Student: The target is molybdenum cofactor biosynthesis protein MoaD from Actinomycetes: MIVKVRGVLLRFTDYENEIEIGGGTVRAGLTGLTERYPRLREVLLDRDGTVRPTHLIALNGERLTQGELDREATEDDRVDIVTAISGG

The starting minibinder is: SEKMKKFKELLRQIAAHLDFIDEQDLYNLILEAARQGITEEEARAEYKKMVSRRLGKPEYAALVEKLTDIAVKAFETMREIEEEEAAAQ

A model of the two together, with the target as the first chain:
Amino acid sequence: MIVKVRGVLLRFTDYENEIEIGGGTVRAGLTGLTERYPRLREVLLDRDGTVRPTHLIALNGERLTQGELDREATEDDRVDIVTAISGG
Amino acid sequence: SEKMKKFKELLRQIAAHLDFIDEQDLYNLILEAARQGITEEEARAEYKKMVSRRLGKPEYAALVEKLTDIAVKAFETMREIEEEEAAAQ
Repeated sequence: MIVKVRGVLLRFTDYENEIEIGGGTVRAGLTGLTERYPRLREVLLDRDGTVRPTHLIALNGERLTQGELDREATEDDRVDIVTAISGG
Repeated sequence: SEKMKKFKELLRQIAAHLDFIDEQDLYNLILEAARQGITEEEARAEYKKMVSRRLGKPEYAALVEKLTDIAVKAFETMREIEEEEAAAQ
């Protein structure tokens, strides 16, 4: 899958905005992304490895819930991470 | 406001040279940095890394320095905006 990174997350991927990640599922790919960019893990994932609720994950434009992250993802699939910015 | 217009103009100048980051991304990055209270030295180092991402060749050294200076100025401008808003509350 190709992960698109935007906004405040860019400094944790050394300003790579599109990253090719394997893993077979969306969740496995996101975990692999944090293994490639260790600084991203604490921002993206909770301690148990679930995606923190501040982030929206979309697969090919479709928003996924936490339970749907185990959906299969292929080489040509695009995953977008959209991070909410709190004003407070 | 006049500072917000200056800030946005500086972002447009940076975004015009970088294909991996747009004006909205720059806005969010610099706003977050200003709110975290990082130093100017820390901001300069970070933004040099950012602008060097696709401009790593030696012939771009002057452009990298220019864009880094613009990004630091944008950071300073946003910090001033945030300080003024905090003081008004």

Tutor: Every structure and every change in binding discussed here is a prediction, with no measurement behind it.

Student: The first step is R53D, in the binder's third helix. How does it fare?

Tutor: It scores far below the start, which remains the current lead. Binder R53 forms a salt bridge with target E16, lies against Y15 and hydrogen-bonds to the D14 backbone. With aspartate, the binder cannot be placed reliably. A short acid is probably repelled by those two acidic target residues.

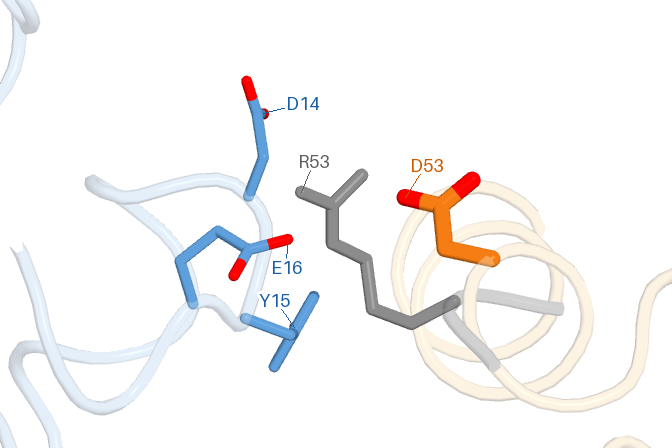
R53D beside target D14, Y15 and E16, with the old side chain gray, the new one orange and target residues blue. In every panel, a dashed line is a polar contact in that particular model; the text follows the consensus of the predictions, so the two can differ.

Student: What about N28A, in helix 2?

Tutor: The modelled interface improves greatly, and this becomes the current lead. Asparagine touches target I85, whereas alanine sits against target G7. Elsewhere, binder K49 gains a salt bridge to target D14. Glycine has no side chain, so a small methyl group may let the helix settle close to that loop.

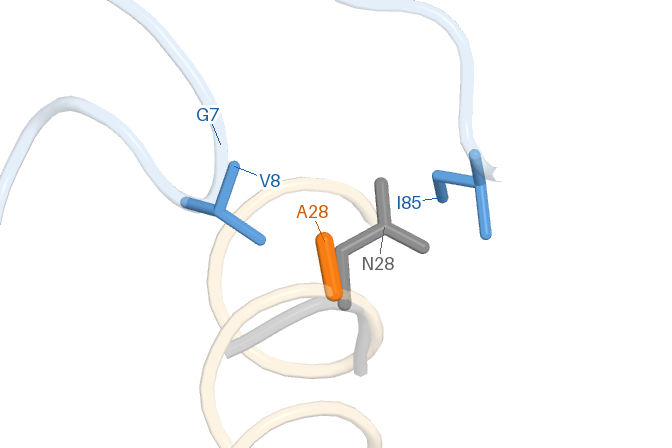
N28A with target G7, V8 and I85.

Student: And A28L, at the same position?

Tutor: It ranks worse, so alanine stays. Leucine contacts target I85 instead of G7, and the bridge from binder K49 to target D14 disappears. The extra bulk plausibly holds the helix away.

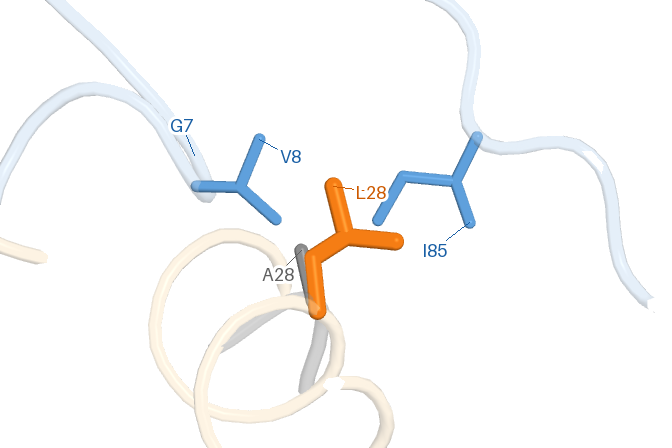
A28L near target G7, V8 and I85.

Student: Next is L29Q+R54H, in helix 2 and the loop after helix 3.

Tutor: The pair is far inferior by the score and yields no trustworthy binding geometry. Binder L29 rests on target G7 and V8, while binder R54 only grazes target E16 and N17. I suspect the cost lies in making a nonpolar contact polar, but the swaps are not tested separately.

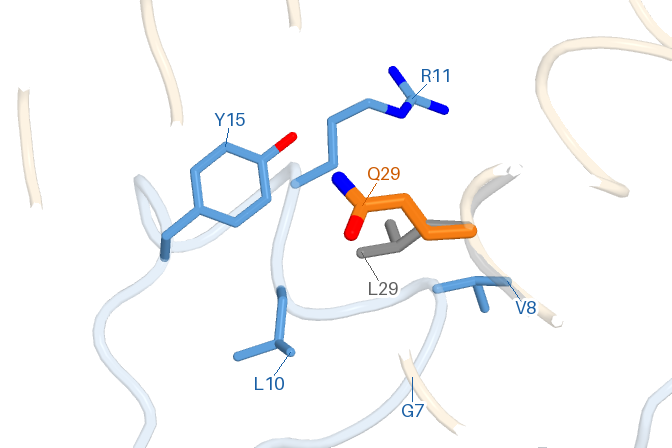
L29Q laid onto the earlier design's pose, with target G7, V8, L10, R11 and Y15.

Student: What does M50I do in helix 3?

Tutor: The modelled interface deteriorates. Both side chains touch target Y15, and the variant even adds hydrogen bonds from binder Q24 to target R6 and from binder R35 to the target's S86 backbone. The contacts do not explain the decline.

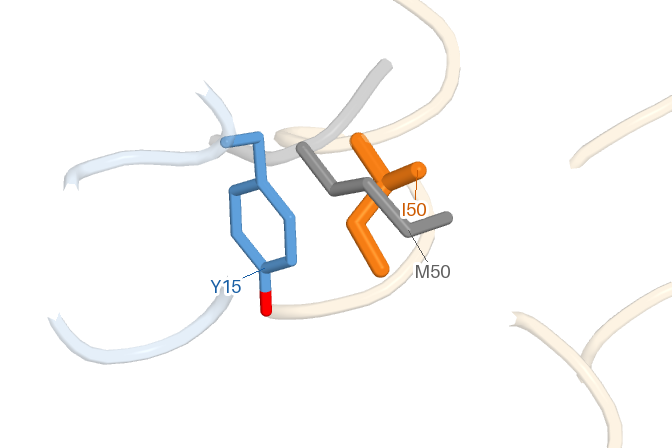
M50I next to target Y15.

Student: How about D25N, in helix 2?

Tutor: It ranks far worse than the current lead. Binder D25 forms a salt bridge with target R6, hydrogen-bonds to the G7 backbone and nestles against both residues and L10. Asparagine has nearly the same shape, yet the complex becomes uncertain, which suggests that the negative charge matters.

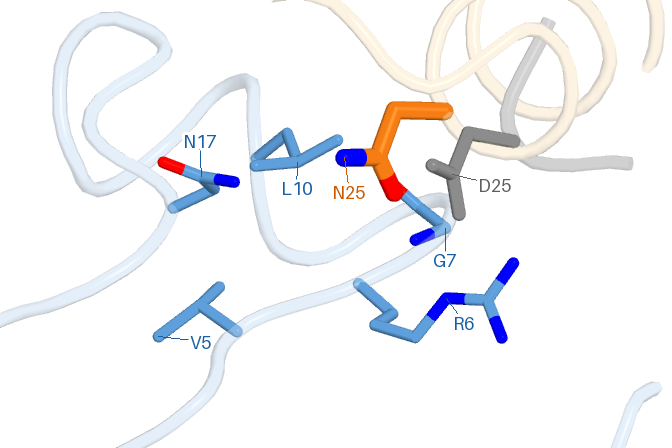
D25N overlaid on the earlier pose, among target V5, R6, G7, L10 and N17.

Student: What comes of I38W+R53K, pairing a loop swap with one in helix 3?

Tutor: This scores above the current lead, and both swaps carry forward. Binder I38 has no consistent partner, but tryptophan reaches target R11, and its broad ring is a natural surface for an arginine. Lysine at binder position 53 preserves the salt bridge to target E16 and the contact with Y15, and also lies against E16. Neither swap can be credited alone.

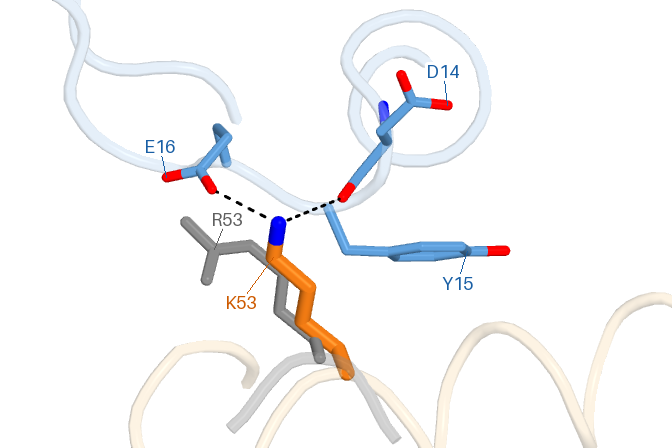
R53K with target D14, Y15 and E16.

Student: Then comes F20I+R54Y, both in binder loops.

Tutor: That combination is inferior by the score. Binder F20 touches target Y15 and N17; isoleucine keeps only N17, with a backbone hydrogen bond. Binder R54 merely brushes target N17, while tyrosine meets Y15 and bonds to its backbone. Binder K49 also loses its bridge to target D14. The losses seem to outweigh the gains, though either swap could be responsible.

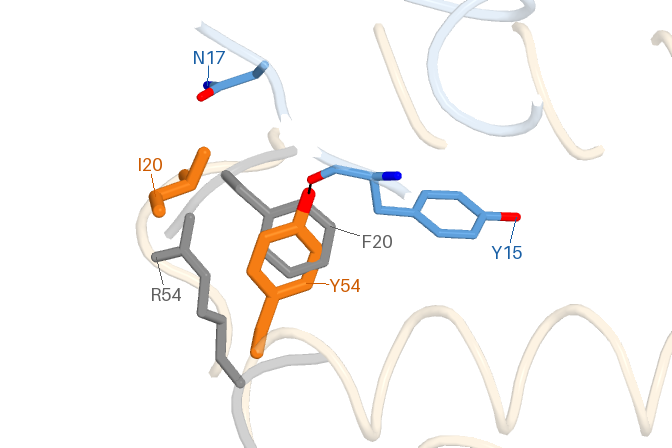
F20I+R54Y beside target Y15 and N17.

Student: Where does D22N+M50F land, with one swap in a loop and one in helix 3?

Tutor: It scores below the current lead. The salt bridge from binder D22 to target R6 becomes a hydrogen bond, while phenylalanine, like methionine, touches target Y15. Binder R35 picks up target G87, but binder D25 fits less closely against R6 and binder K49 loses its bridge to target D14. Removing a charge beside R6 may hurt, although this step cannot isolate that.

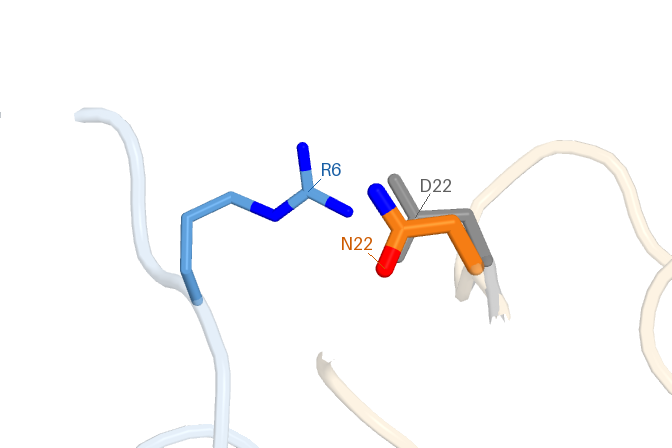
D22N facing target R6.

Student: Back in helix 2, what happens with A28I?

Tutor: The modelled interface deteriorates sharply. In the current lead, alanine touches target G7 and I85; isoleucine touches V8 and I85. As with leucine, a larger side chain gives up G7. Branching right next to the backbone may make isoleucine especially hard to accommodate.

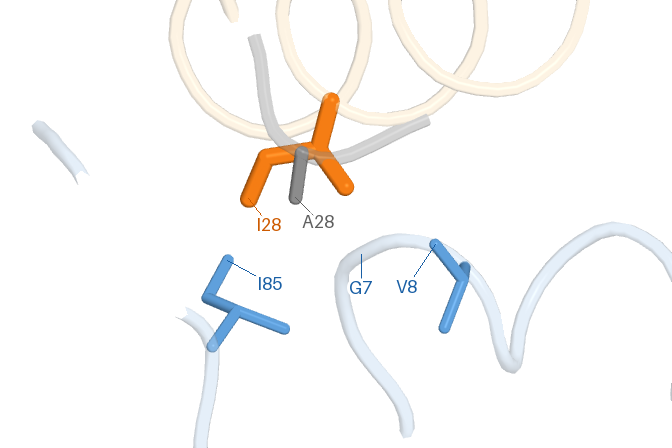
A28I alongside target G7, V8 and I85.

Student: And D25E+K49A, across helices 2 and 3?

Tutor: It ranks far worse, with no dependable placement of the binder. Glutamate keeps the charge of binder D25 but may be too long for the niche at target R6 and G7. Alanine removes the amine that binder K49 uses to pair with target D14. Either change, or both, could account for the drop.

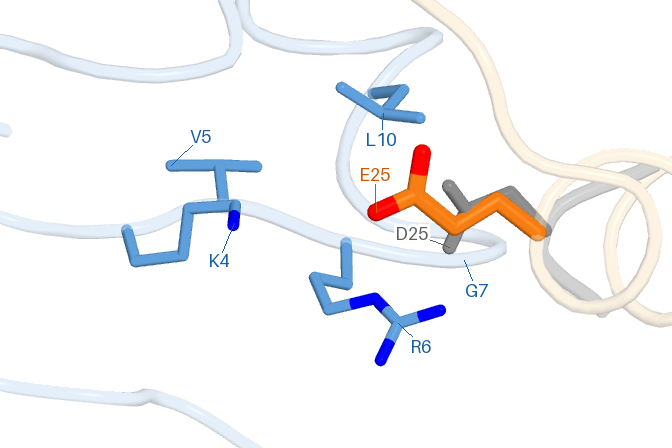
D25E superposed on the earlier pose, with target K4, V5, R6, G7 and L10.

Student: What about K49Y by itself?

Tutor: It is superior by the score and becomes the current lead. Lysine pairs with target D14 but sits near the like charge of target R39. Tyrosine hydrogen-bonds to D14 and lies against both it and target Y15, probably adding surface while relieving repulsion. Binder K53 switches its salt bridge from target E16 to D14, and binder E32 loses one with target R11.

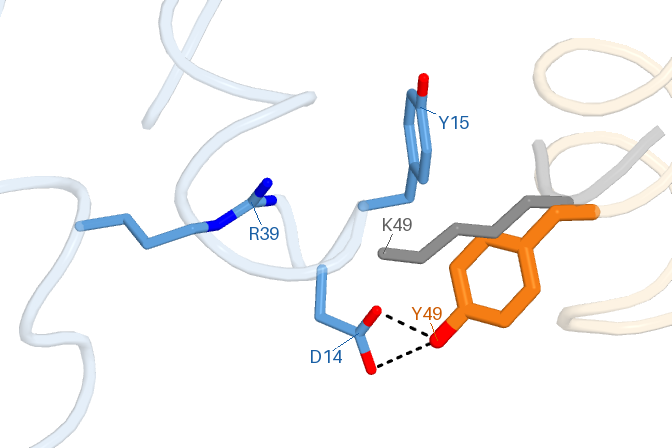
K49Y among target D14, Y15 and R39.

Student: The next step is F20Y+Q36N, in a loop and helix 2.

Tutor: The ranking is about unchanged. Tyrosine retains the contacts with target Y15 and N17, though not the backbone hydrogen bond that binder F20 now makes to N17. Asparagine drops a marginal contact with target R11. Binder I21 shifts from target L10 to Y15, binder E32 regains its bridge to R11, and binder K53 regains its bridge to target E16 while leaving Y15. These trades apparently cancel, and neither swap is kept.

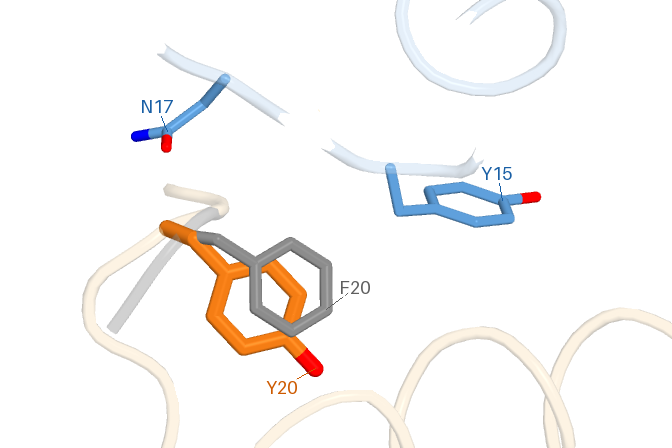
F20Y near target Y15 and N17.

Student: How does D25L+E46Y do, in helices 2 and 3?

Tutor: It scores far below the current lead, and the predicted arrangement is unreliable. Leucine can supply neither the salt bridge to target R6 nor the side-chain hydrogen bond to G7. Binder E46, which touches target R11 and Y15 and hydrogen-bonds to the latter, is also replaced, so the blame may be shared.

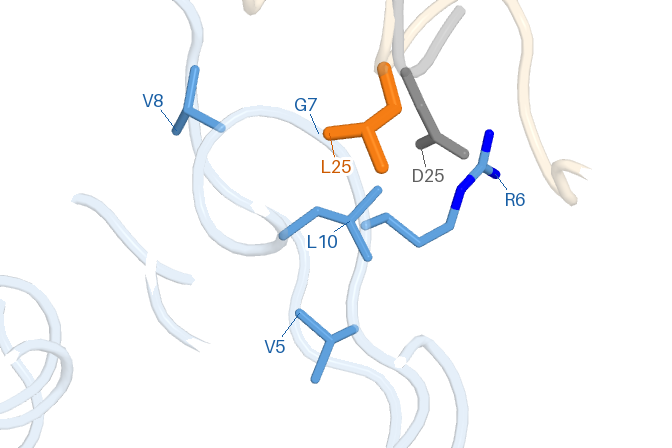
D25L set onto the earlier pose, with target V5, R6, G7, V8 and L10.

Student: What does R35V change in helix 2?

Tutor: It scores about level, and the current lead keeps arginine. Binder R35 bonds to the backbone of target S86 and touches G87, while valine makes no lasting contact. Those residues lie at the target's tail, whose likely mobility may make such contacts worth little.

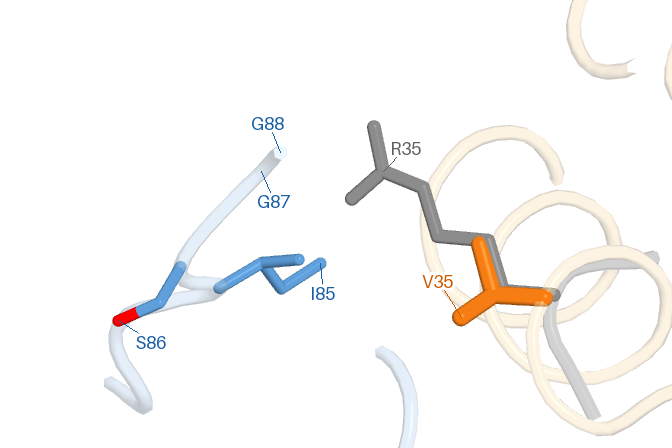
R35V with target I85, S86, G87 and G88.

Student: And K53Y, in helix 3?

Tutor: That ranks worse. Lysine touches target D14 and Y15 and forms a salt bridge with D14. Tyrosine touches target Y15 and E16 and hydrogen-bonds to E16, while binder R35 gains a bond to the target's G87 backbone. A neutral ring seems to suit this acidic loop less well than a positive charge does.

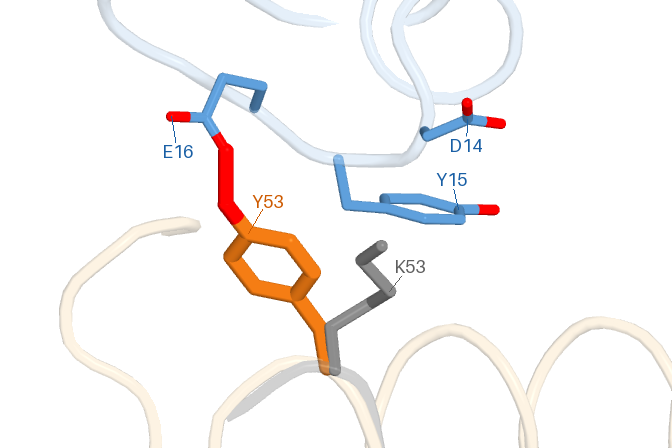
K53Y beside target D14, Y15 and E16.

Student: What about D25Y+Q36E, both in helix 2?

Tutor: It is far inferior by the score, and no convincing docked structure emerges. Binder Q36 only skims target R11, so the likelier cause is a bulky, uncharged ring replacing binder D25 against target R6, G7 and L10. That inference agrees with D25N, although Q36E may contribute.

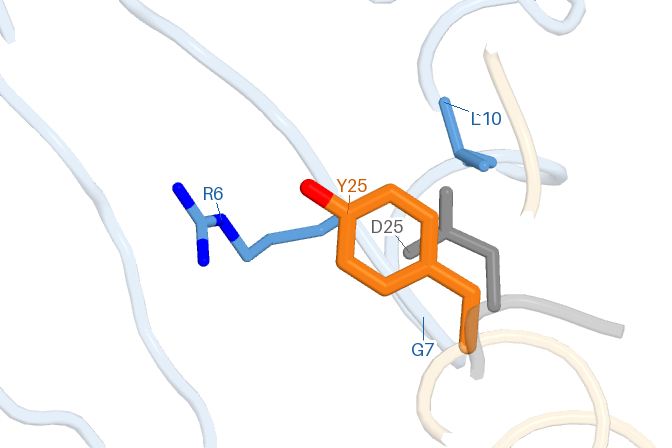
D25Y placed on the earlier pose, with target R6, G7 and L10.

Student: Which design ranks best overall?

Tutor: The one carrying N28A+I38W+K49Y+R53K, which scores far above the start and has a confidently predicted interface: SEKMKKFKELLRQIAAHLDFIDEQDLYALILEAARQGWTEEEARAEYKYMVSKRLGKPEYAALVEKLTDIAVKAFETMREIEEEEAAAQ

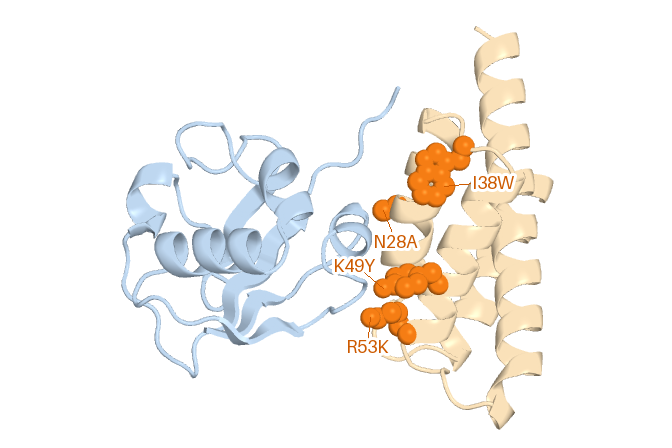
The final complex, with the target pale blue, the binder pale orange and side chains that differ from the start as orange spheres.

Student: So what does this target want from a binder?

Tutor: Around target R6, G7 and V8, the predictions favor a short acid and a close nonpolar fit. That means aspartate at binder position 25 and alanine at 28. Binder D22 and L29 also look worth keeping, though their evidence comes from paired swaps.

Around target D14, Y15 and E16, they favor tyrosine at binder position 49, methionine at 50 and a positive charge at 53. An aromatic ring at binder position 20 and glutamate at 46 also meet Y15, and tryptophan at 38 reaches target R11, but none of these is tested alone. Binder positions 35 and 36 appear more tolerant.

For predicted binding, avoid replacing binder D25, adding bulk at 28, putting isoleucine at 50 or giving up the positive charge at 53, especially for an acid.